User: The target is a TIGR00156 family protein from Pseudomonadota.

Target sequence: MTTRRNFLIMSALAFAASPALAQFTGPSEQGAQSSVQDALDARIGAYMTLEGYITHHLREDYYRFTDGMNEIRVEIPQNVFAGRPIGPNDRVRLRVEVDRGLIGRYLWVEALEIL

Starting nanobody sequence: EVQLVESGGGLVQPGGSLRLSCAASGRSISIVAMYWYRQAPGKGRELVAGIEHNGFLVYADSVKGRFTISRDNAKNTLYLQMNSLRPEDTAVYYCAARLTARLLGLLGITGDGFYWGQGTLVTVSS

This is the structural model for those sequences.
């Protein structure tokens, strides 16, 4: 009576790598940084992400932003601050849209992340 | 789709005052930038004053301290209070509105987002 014991190799259910998108730690096109110079040269309506510092409040919802090389005026609605205290020494990441006002180009801030 | 109608122009003596109105329709002025421009005979159109969508105010140097721009969102109306008028303030005054890039994108509009009224004449003369 010769019985070979078959080991069942339990295949783990392979499913799509969709969970890995939330856990991916490598480079991302969404995380790609633009410079303030890129924003100064971009078309009206261009969308980009910047890193740097909000250095001054100007007037109304306008602030001064720098990436260490150049500076630009930004509009940061109060709901984008979301009650977070942010000072000139806090490094931030801004998601922005390029626009213009009467005194020149500015960036409308859609989202703000403290780094 | 923004329509603008100016009123309040007229003849006034030097040192006098006028208040211009611009009634807007089609969109609330609370979400757009609003401007007053003027054009004197034989000259180009120049900015007089503006109020941006977020309330930021701009004045031409030639009118600072004499003119005041304001808006009444409930009446959907832009105003220009003109005091201490001078003969060189004689011009056709135009109301203008500008939609932000975000609003143009949301609405699918491909133009520059500027809308103009027909103008109102202000004459400053003794």
């Amino acid at each position: 009576m010769t019985t070979r014991r078959n080991f069942l190799i339990m295949s783990a259910l392979a499913f799509a790598a969709s969970p890995a998108l939330a856990q991916f730690t490598g480079p991302s096109e969404q995380g790609a940084q633009s410079s303030v110079q890129d924003a100064l040269d971009a078309r009206i309506g261009a969308y980009m992400t910047l890193e740097g510092y909000i250095t001054h409040h100007l007037r109304e919802d306008y602030y001064r932003f720098t990436d260490g090389m150049n500076e630009i005026r930004v509009e940061i609605p109060q709901n984008v601050f979301a009650g977070r205290p942010i000072g000139p020494n806090d490094r931030v990441r801004l998601r922005v849209e390029v626009d213009r006002g009467l005194i020149g180009r500015y960036l409308w801030v859609e989202a703000l992340e403290i780094l | 789709e923004v329509q603008l109608v100016e009123s309040g122009g007229g003849l006034v003596q030097p040192g006098g005052s006028l208040r211009l109105s611009c009634a807007a329709s089609g969109r609330s002025i609370s979400i757009v930038a609003m401007y007053w421009y003027r054009q004197a005979p034989g000259k180009g159109r120049e900015l007089v004053a503006g109020i941006e969508h977020n309330g930021f105010l701009v004045y031409a140097d030639s009118v600072k301290g004499r003119f005041t721009i304001s808006r009444d969102n409930a009446k959907n109306t832009l105003y220009l209070q003109m005091n201490s008028l001078r003969p060189e303030d004689t011009a056709v005054y135009y109301c203008a509105a500008r939609l932000t890039a975000r609003l143009l994108g949301l609405l699918g509009i491909t133009g520059d987002g500027f809308y103009w009224g027909q103008g109102t004449l202000v004459t400053v003369s003794s």

All structures and binding outcomes discussed here come from computation rather than measurement.

How would N54Y change the binder's predicted engagement with the target?

Reply: It weakens predicted engagement greatly. N54, in CDR2, lies against the target's Y62 and E75 and hydrogen-bonds to both. Tyrosine may be too bulky for that polar spot, but this design cannot be placed reliably on the target, so its contacts are unknown.

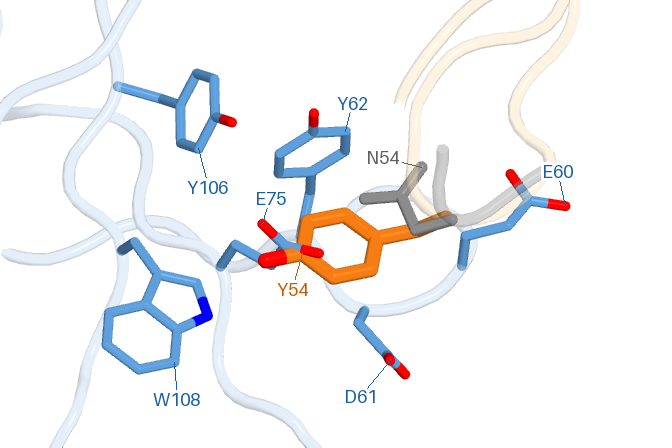
N54Y is overlaid on the earlier pose, with the old side chain gray, the new one orange and target residues, including Y62 and E75, blue. Only one of the repeated predictions is pictured each time, with dashes for its possible hydrogen bonds; a bond that most other predictions lack is treated as absent in the text.

User: Which direction does the computed affinity move with D112E?

Reply: It stays about where it is, so the start remains the running best. D112, in CDR3, only grazes the target's R100, and the longer glutamate finds no lasting partner. Elsewhere, the target's E75 gains a salt bridge to binder R102 and loses its packing with binder N54, changes that may offset each other.

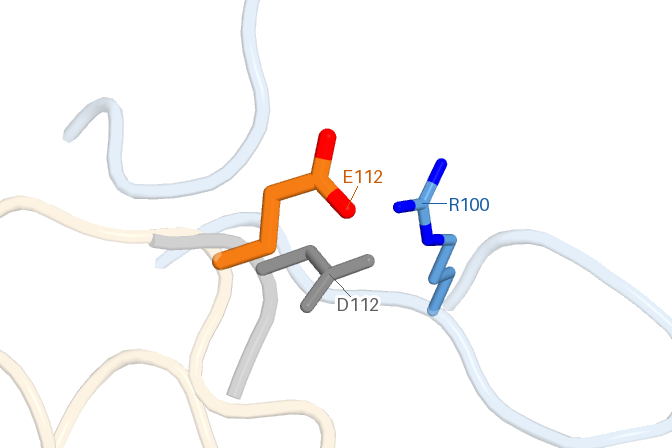
D112E is shown with target R100.

User: Can R98H be regarded as beneficial for modelled engagement?

Reply: No, it is predicted to be detrimental. R98, in CDR3, forms a salt bridge with the target's D99 and a hydrogen bond to the backbone of its R100. The new pose is uncertain, but histidine, shorter and mostly neutral, probably cannot match arginine's reach.

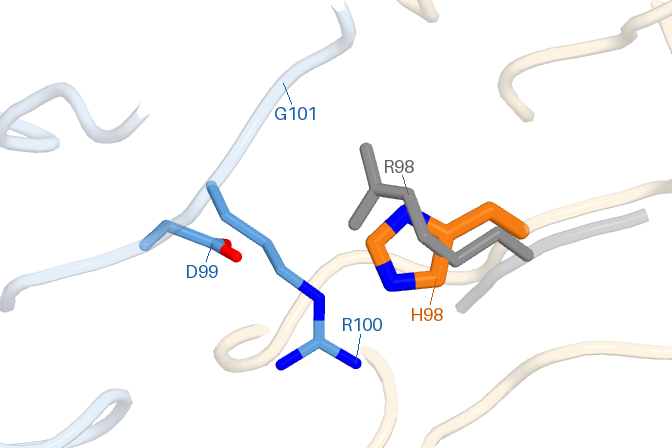
R98H is shown with target D99, R100 and G101.

User: How would Y35I+N54Y change engagement?

Reply: The pair weakens predicted engagement sharply. Y35, in CDR1, rests against the target's L102, while N54 bonds to the target's Y62 and E75. No dependable pose emerges with both replaced. N54Y is already very damaging alone, so this says little about Y35I.

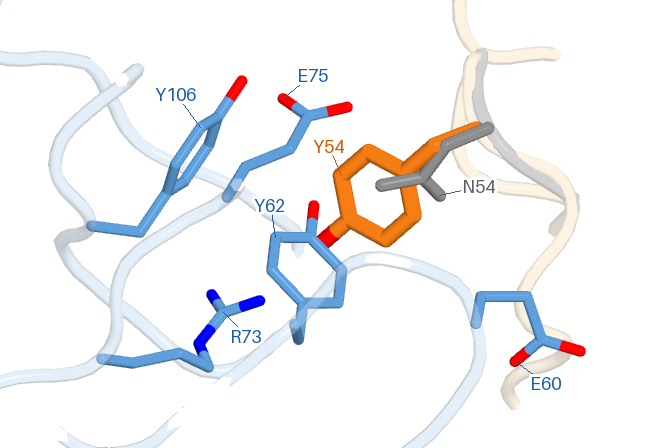
N54Y from this pair is overlaid on the earlier pose near target Y62, R73 and E75.

User: Which way does affinity move with R98Y?

Reply: Far downward, by prediction. Tyrosine is longer than histidine, but it too puts a rigid ring where a flexible, positive chain reaches the target's D99 and R100. That mismatch is a plausible cause, though there is no trustworthy pose to confirm it.

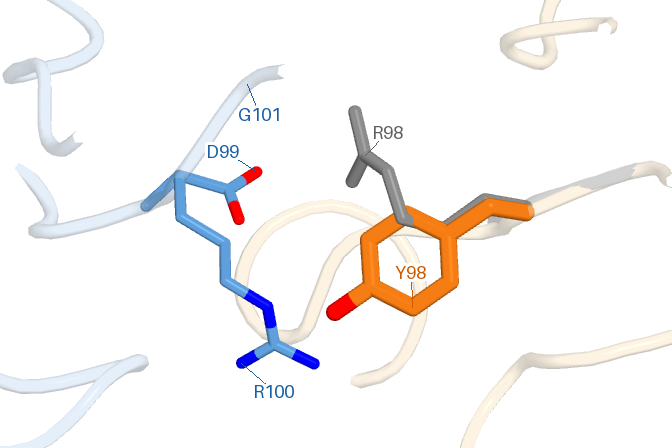
R98Y is overlaid on the earlier pose beside target D99, R100 and G101.

User: Can F56E be considered beneficial for engagement?

Reply: No, it is predicted to be highly detrimental. This CDR2 ring nestles against the target's R59, Y62 and I103. Glutamate could in principle pair with that arginine, but the design has no reliable pose, suggesting that the broad nonpolar surface matters more.

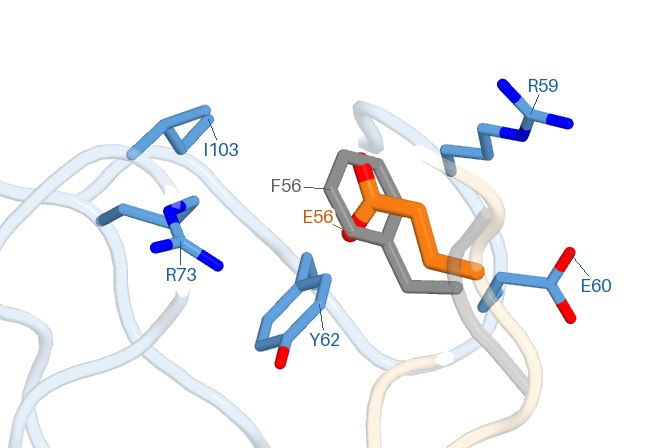
F56E is shown with target residues including R59, Y62 and I103.

User: What would G55F+R102L do to engagement?

Reply: It weakens modelled engagement severely. G55, in CDR2, just brushes the target's E60, and R102, in CDR3, leans on the target's W108. The new contacts cannot be established. A ring in place of glycine could crowd or distort the loop, but this design cannot separate the two substitutions.

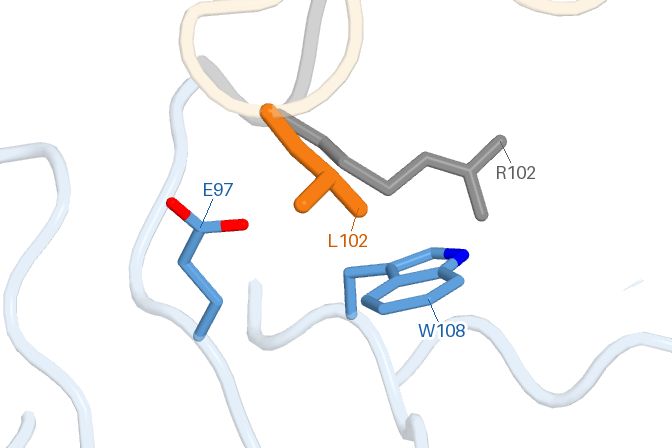
R102L from this pair is overlaid on the earlier pose near target E97 and W108.

User: Which direction does affinity take with G105R?

Reply: Predicted affinity moves upward, and this design becomes the running best. G105, in CDR3, has no persistent contact with the target, whereas arginine forms a salt bridge with the target's E97. The gain probably comes from supplying a long, positive side chain within reach of that acid.

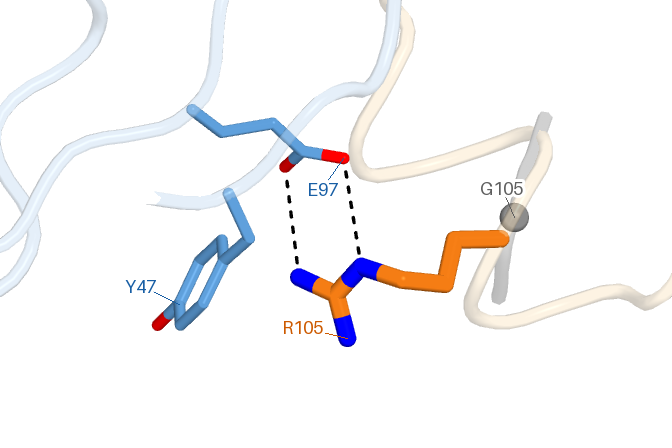
G105R is shown with target Y47 and E97.

User: With G105R carried forward, can A101R be regarded as beneficial?

Reply: No, it is detrimental to predicted binding and is set aside. A101, in CDR3, touches the target's D99 and hydrogen-bonds to it through its own backbone. Arginine keeps both contacts and also reaches the target's I44.

Elsewhere, binder E52 gains a salt bridge to target R73 and binder V58 meets target I103, while binder N54 loses its hold on target E75. These mixed changes do not clearly explain the decline.

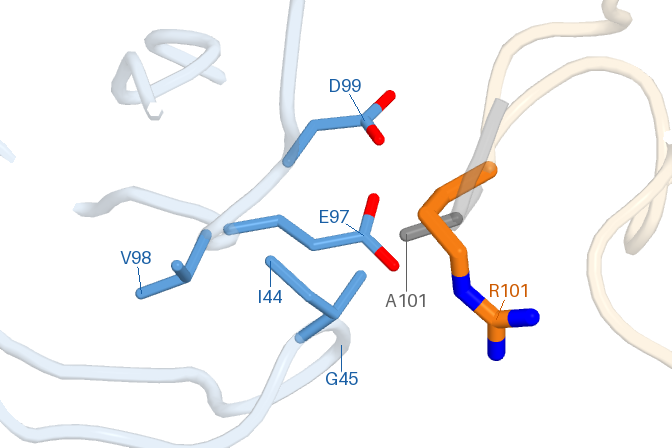
A101R is shown with target residues including I44, E97 and D99.

User: How would adding only Y35I to the running best change engagement?

Reply: It strengthens predicted engagement, making Y35I+G105R the running best. Both side chains contact the target's L102, but the smaller, wholly nonpolar isoleucine may fit that leucine more comfortably. Binder V58 now touches target I103, and binder R98 trades its salt bridge with target D99 for a hydrogen bond to the backbone of target G101. That bridge therefore seems dispensable here.

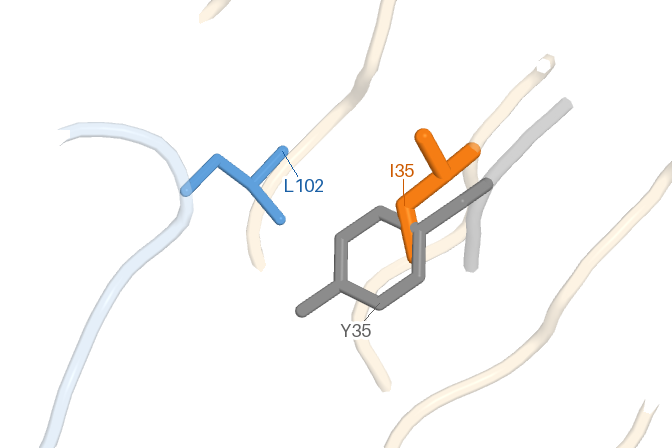
Y35I is shown with target L102.

User: Where does affinity go with R102H?

Reply: It is predicted to go down. In the running best, binder R102 lies against the target's W108 and also forms a salt bridge with its E75. Histidine preserves the tryptophan contact but drops the bridge, which likely accounts for the loss.

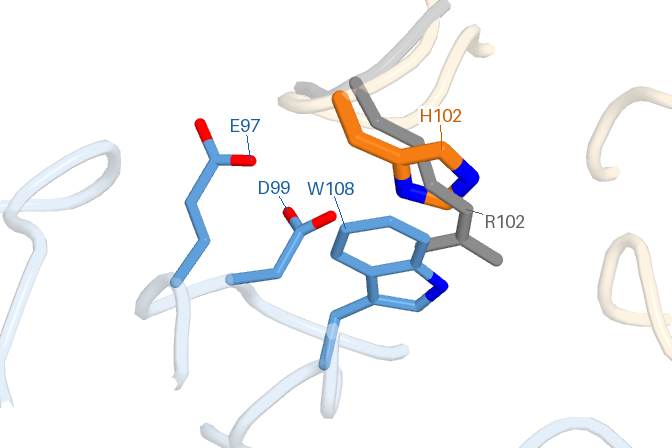
R102H is shown near target E97, D99 and W108, with the old binder overlaid on the new pose.

User: Can R102L be counted as beneficial instead?

Reply: No, it also harms computed binding. Leucine offers a nonpolar surface to the target's W108 but no charge for its E75. Two different replacements thus keep the packing and lose the bridge, suggesting that this position needs arginine's charged tip as well as its hydrocarbon stem.

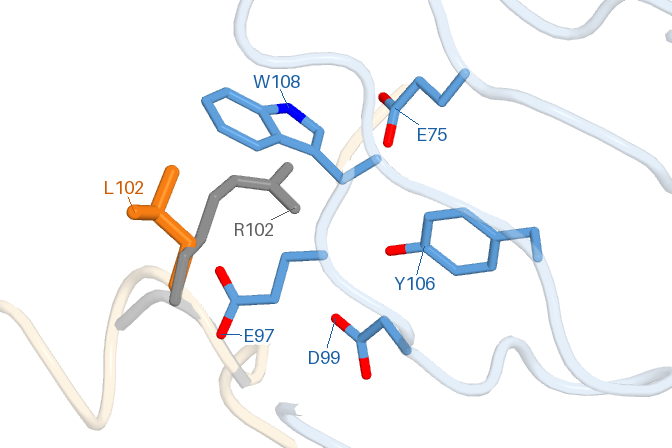
R102L is shown with target residues including E75 and W108.

User: How would A101R+F114D alter engagement?

Reply: The pair strengthens modelled engagement, and both join the running best. F114, in CDR3, has no stable target contact, while aspartate forms a salt bridge with the target's R100. Binder R101 keeps alanine's contacts with target D99 and adds the target's I44 and E97. Binder H53 also meets target Y106, although hydrogen bonds are lost from binder N54 to target E75 and from binder R98 to the target's backbone.

Since A101R alone hurts an earlier design, the new bridge is an appealing explanation. However, F114D is not tested alone and Y35I is now present, so the credit stays with the pair.

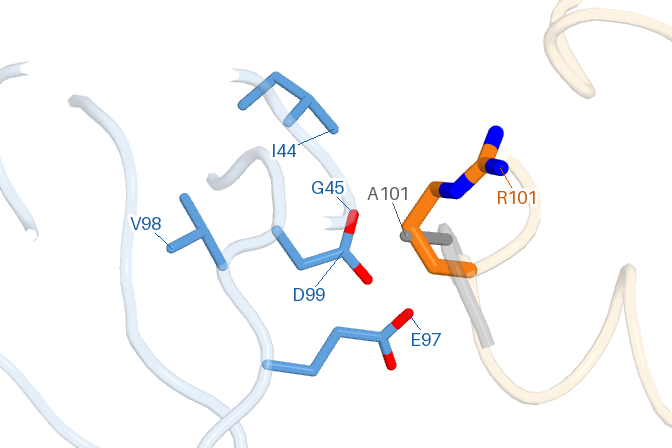
A101R from this pair is shown with target residues including I44, E97 and D99.

User: Which direction does affinity move with E52D+N54D?

Reply: Steeply downward in the prediction. E52, in CDR2, forms a salt bridge with the target's R73 and hydrogen-bonds to its Y62 and L102 backbone, while N54 rests on the same tyrosine. Both aspartates pair with the target's R59 instead, and those interactions disappear, although D52 still touches target L102.

Binder D54 also sits near the like-charged target E60, and binder H53 loses target E75. Shorter reach at 52 and repulsion at 54 could both contribute.

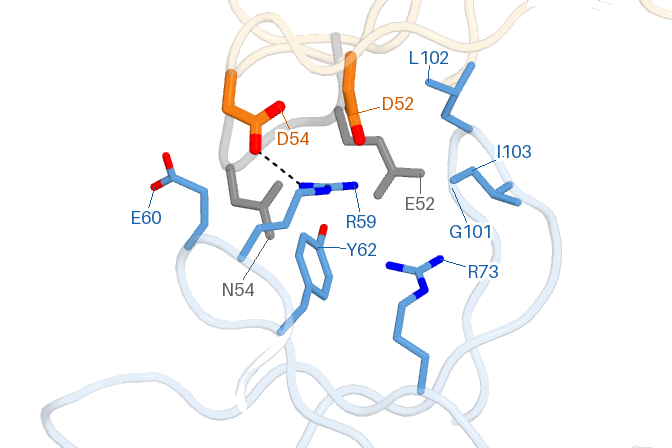
E52D+N54D is shown with target residues including R59, E60, Y62 and R73.

User: Can A33T be regarded as beneficial for engagement?

Reply: No, it is predicted to be essentially inconsequential, and it is not kept. A33, in CDR1, has no regular target partner, while threonine reaches the target's L102. Binder N54 regains its hydrogen bond to target E75 and binder E52 loses contact with target G101, with no evident net benefit.

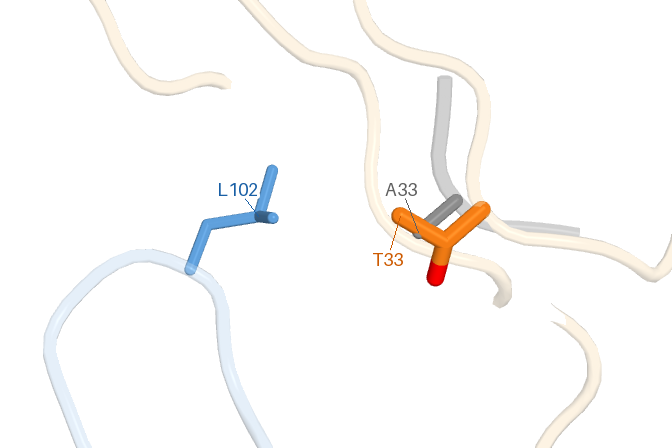
A33T is shown with target L102.

User: Which design is best overall?

Reply: It is Y35I+A101R+G105R+F114D, which has a confidently modelled interface and is predicted to bind far better than the start.

Its sequence is: EVQLVESGGGLVQPGGSLRLSCAASGRSISIVAMIWYRQAPGKGRELVAGIEHNGFLVYADSVKGRFTISRDNAKNTLYLQMNSLRPEDTAVYYCAARLTRRLLRLLGITGDGDYWGQGTLVTVSS

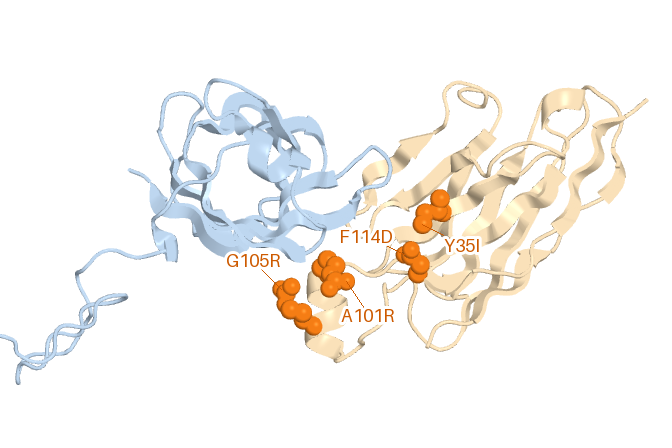
The whole final complex shows the target in pale blue, the binder in pale orange and the side chains that differ from the start as orange spheres.

User: What does this target want from a binder?

Reply: The predictions favor nonpolar packing around the target's L102 and I103, supplied by binder I35, L47, F56 and V58, with the F56 ring also covering target R59 and Y62. Next to these, they favor a polar CDR2: glutamate at 52 to reach target R73 and Y62, histidine at 53 to bond with target E75, and a compact, neutral asparagine at 54.

In CDR3, they favor well-placed charges, with arginines at 102 and 105 for the target's E75 and E97. Aspartate at 114, facing target R100, is favored together with arginine at 101. Arginine also outperforms both rings tried at 98, although in the best design it lies against the like-charged target R100, leaving its role uncertain.

They argue against tyrosine at 54, glutamate at 56, paired aspartates at 52 and 54, G55F+R102L, and removing the positive charge at 102.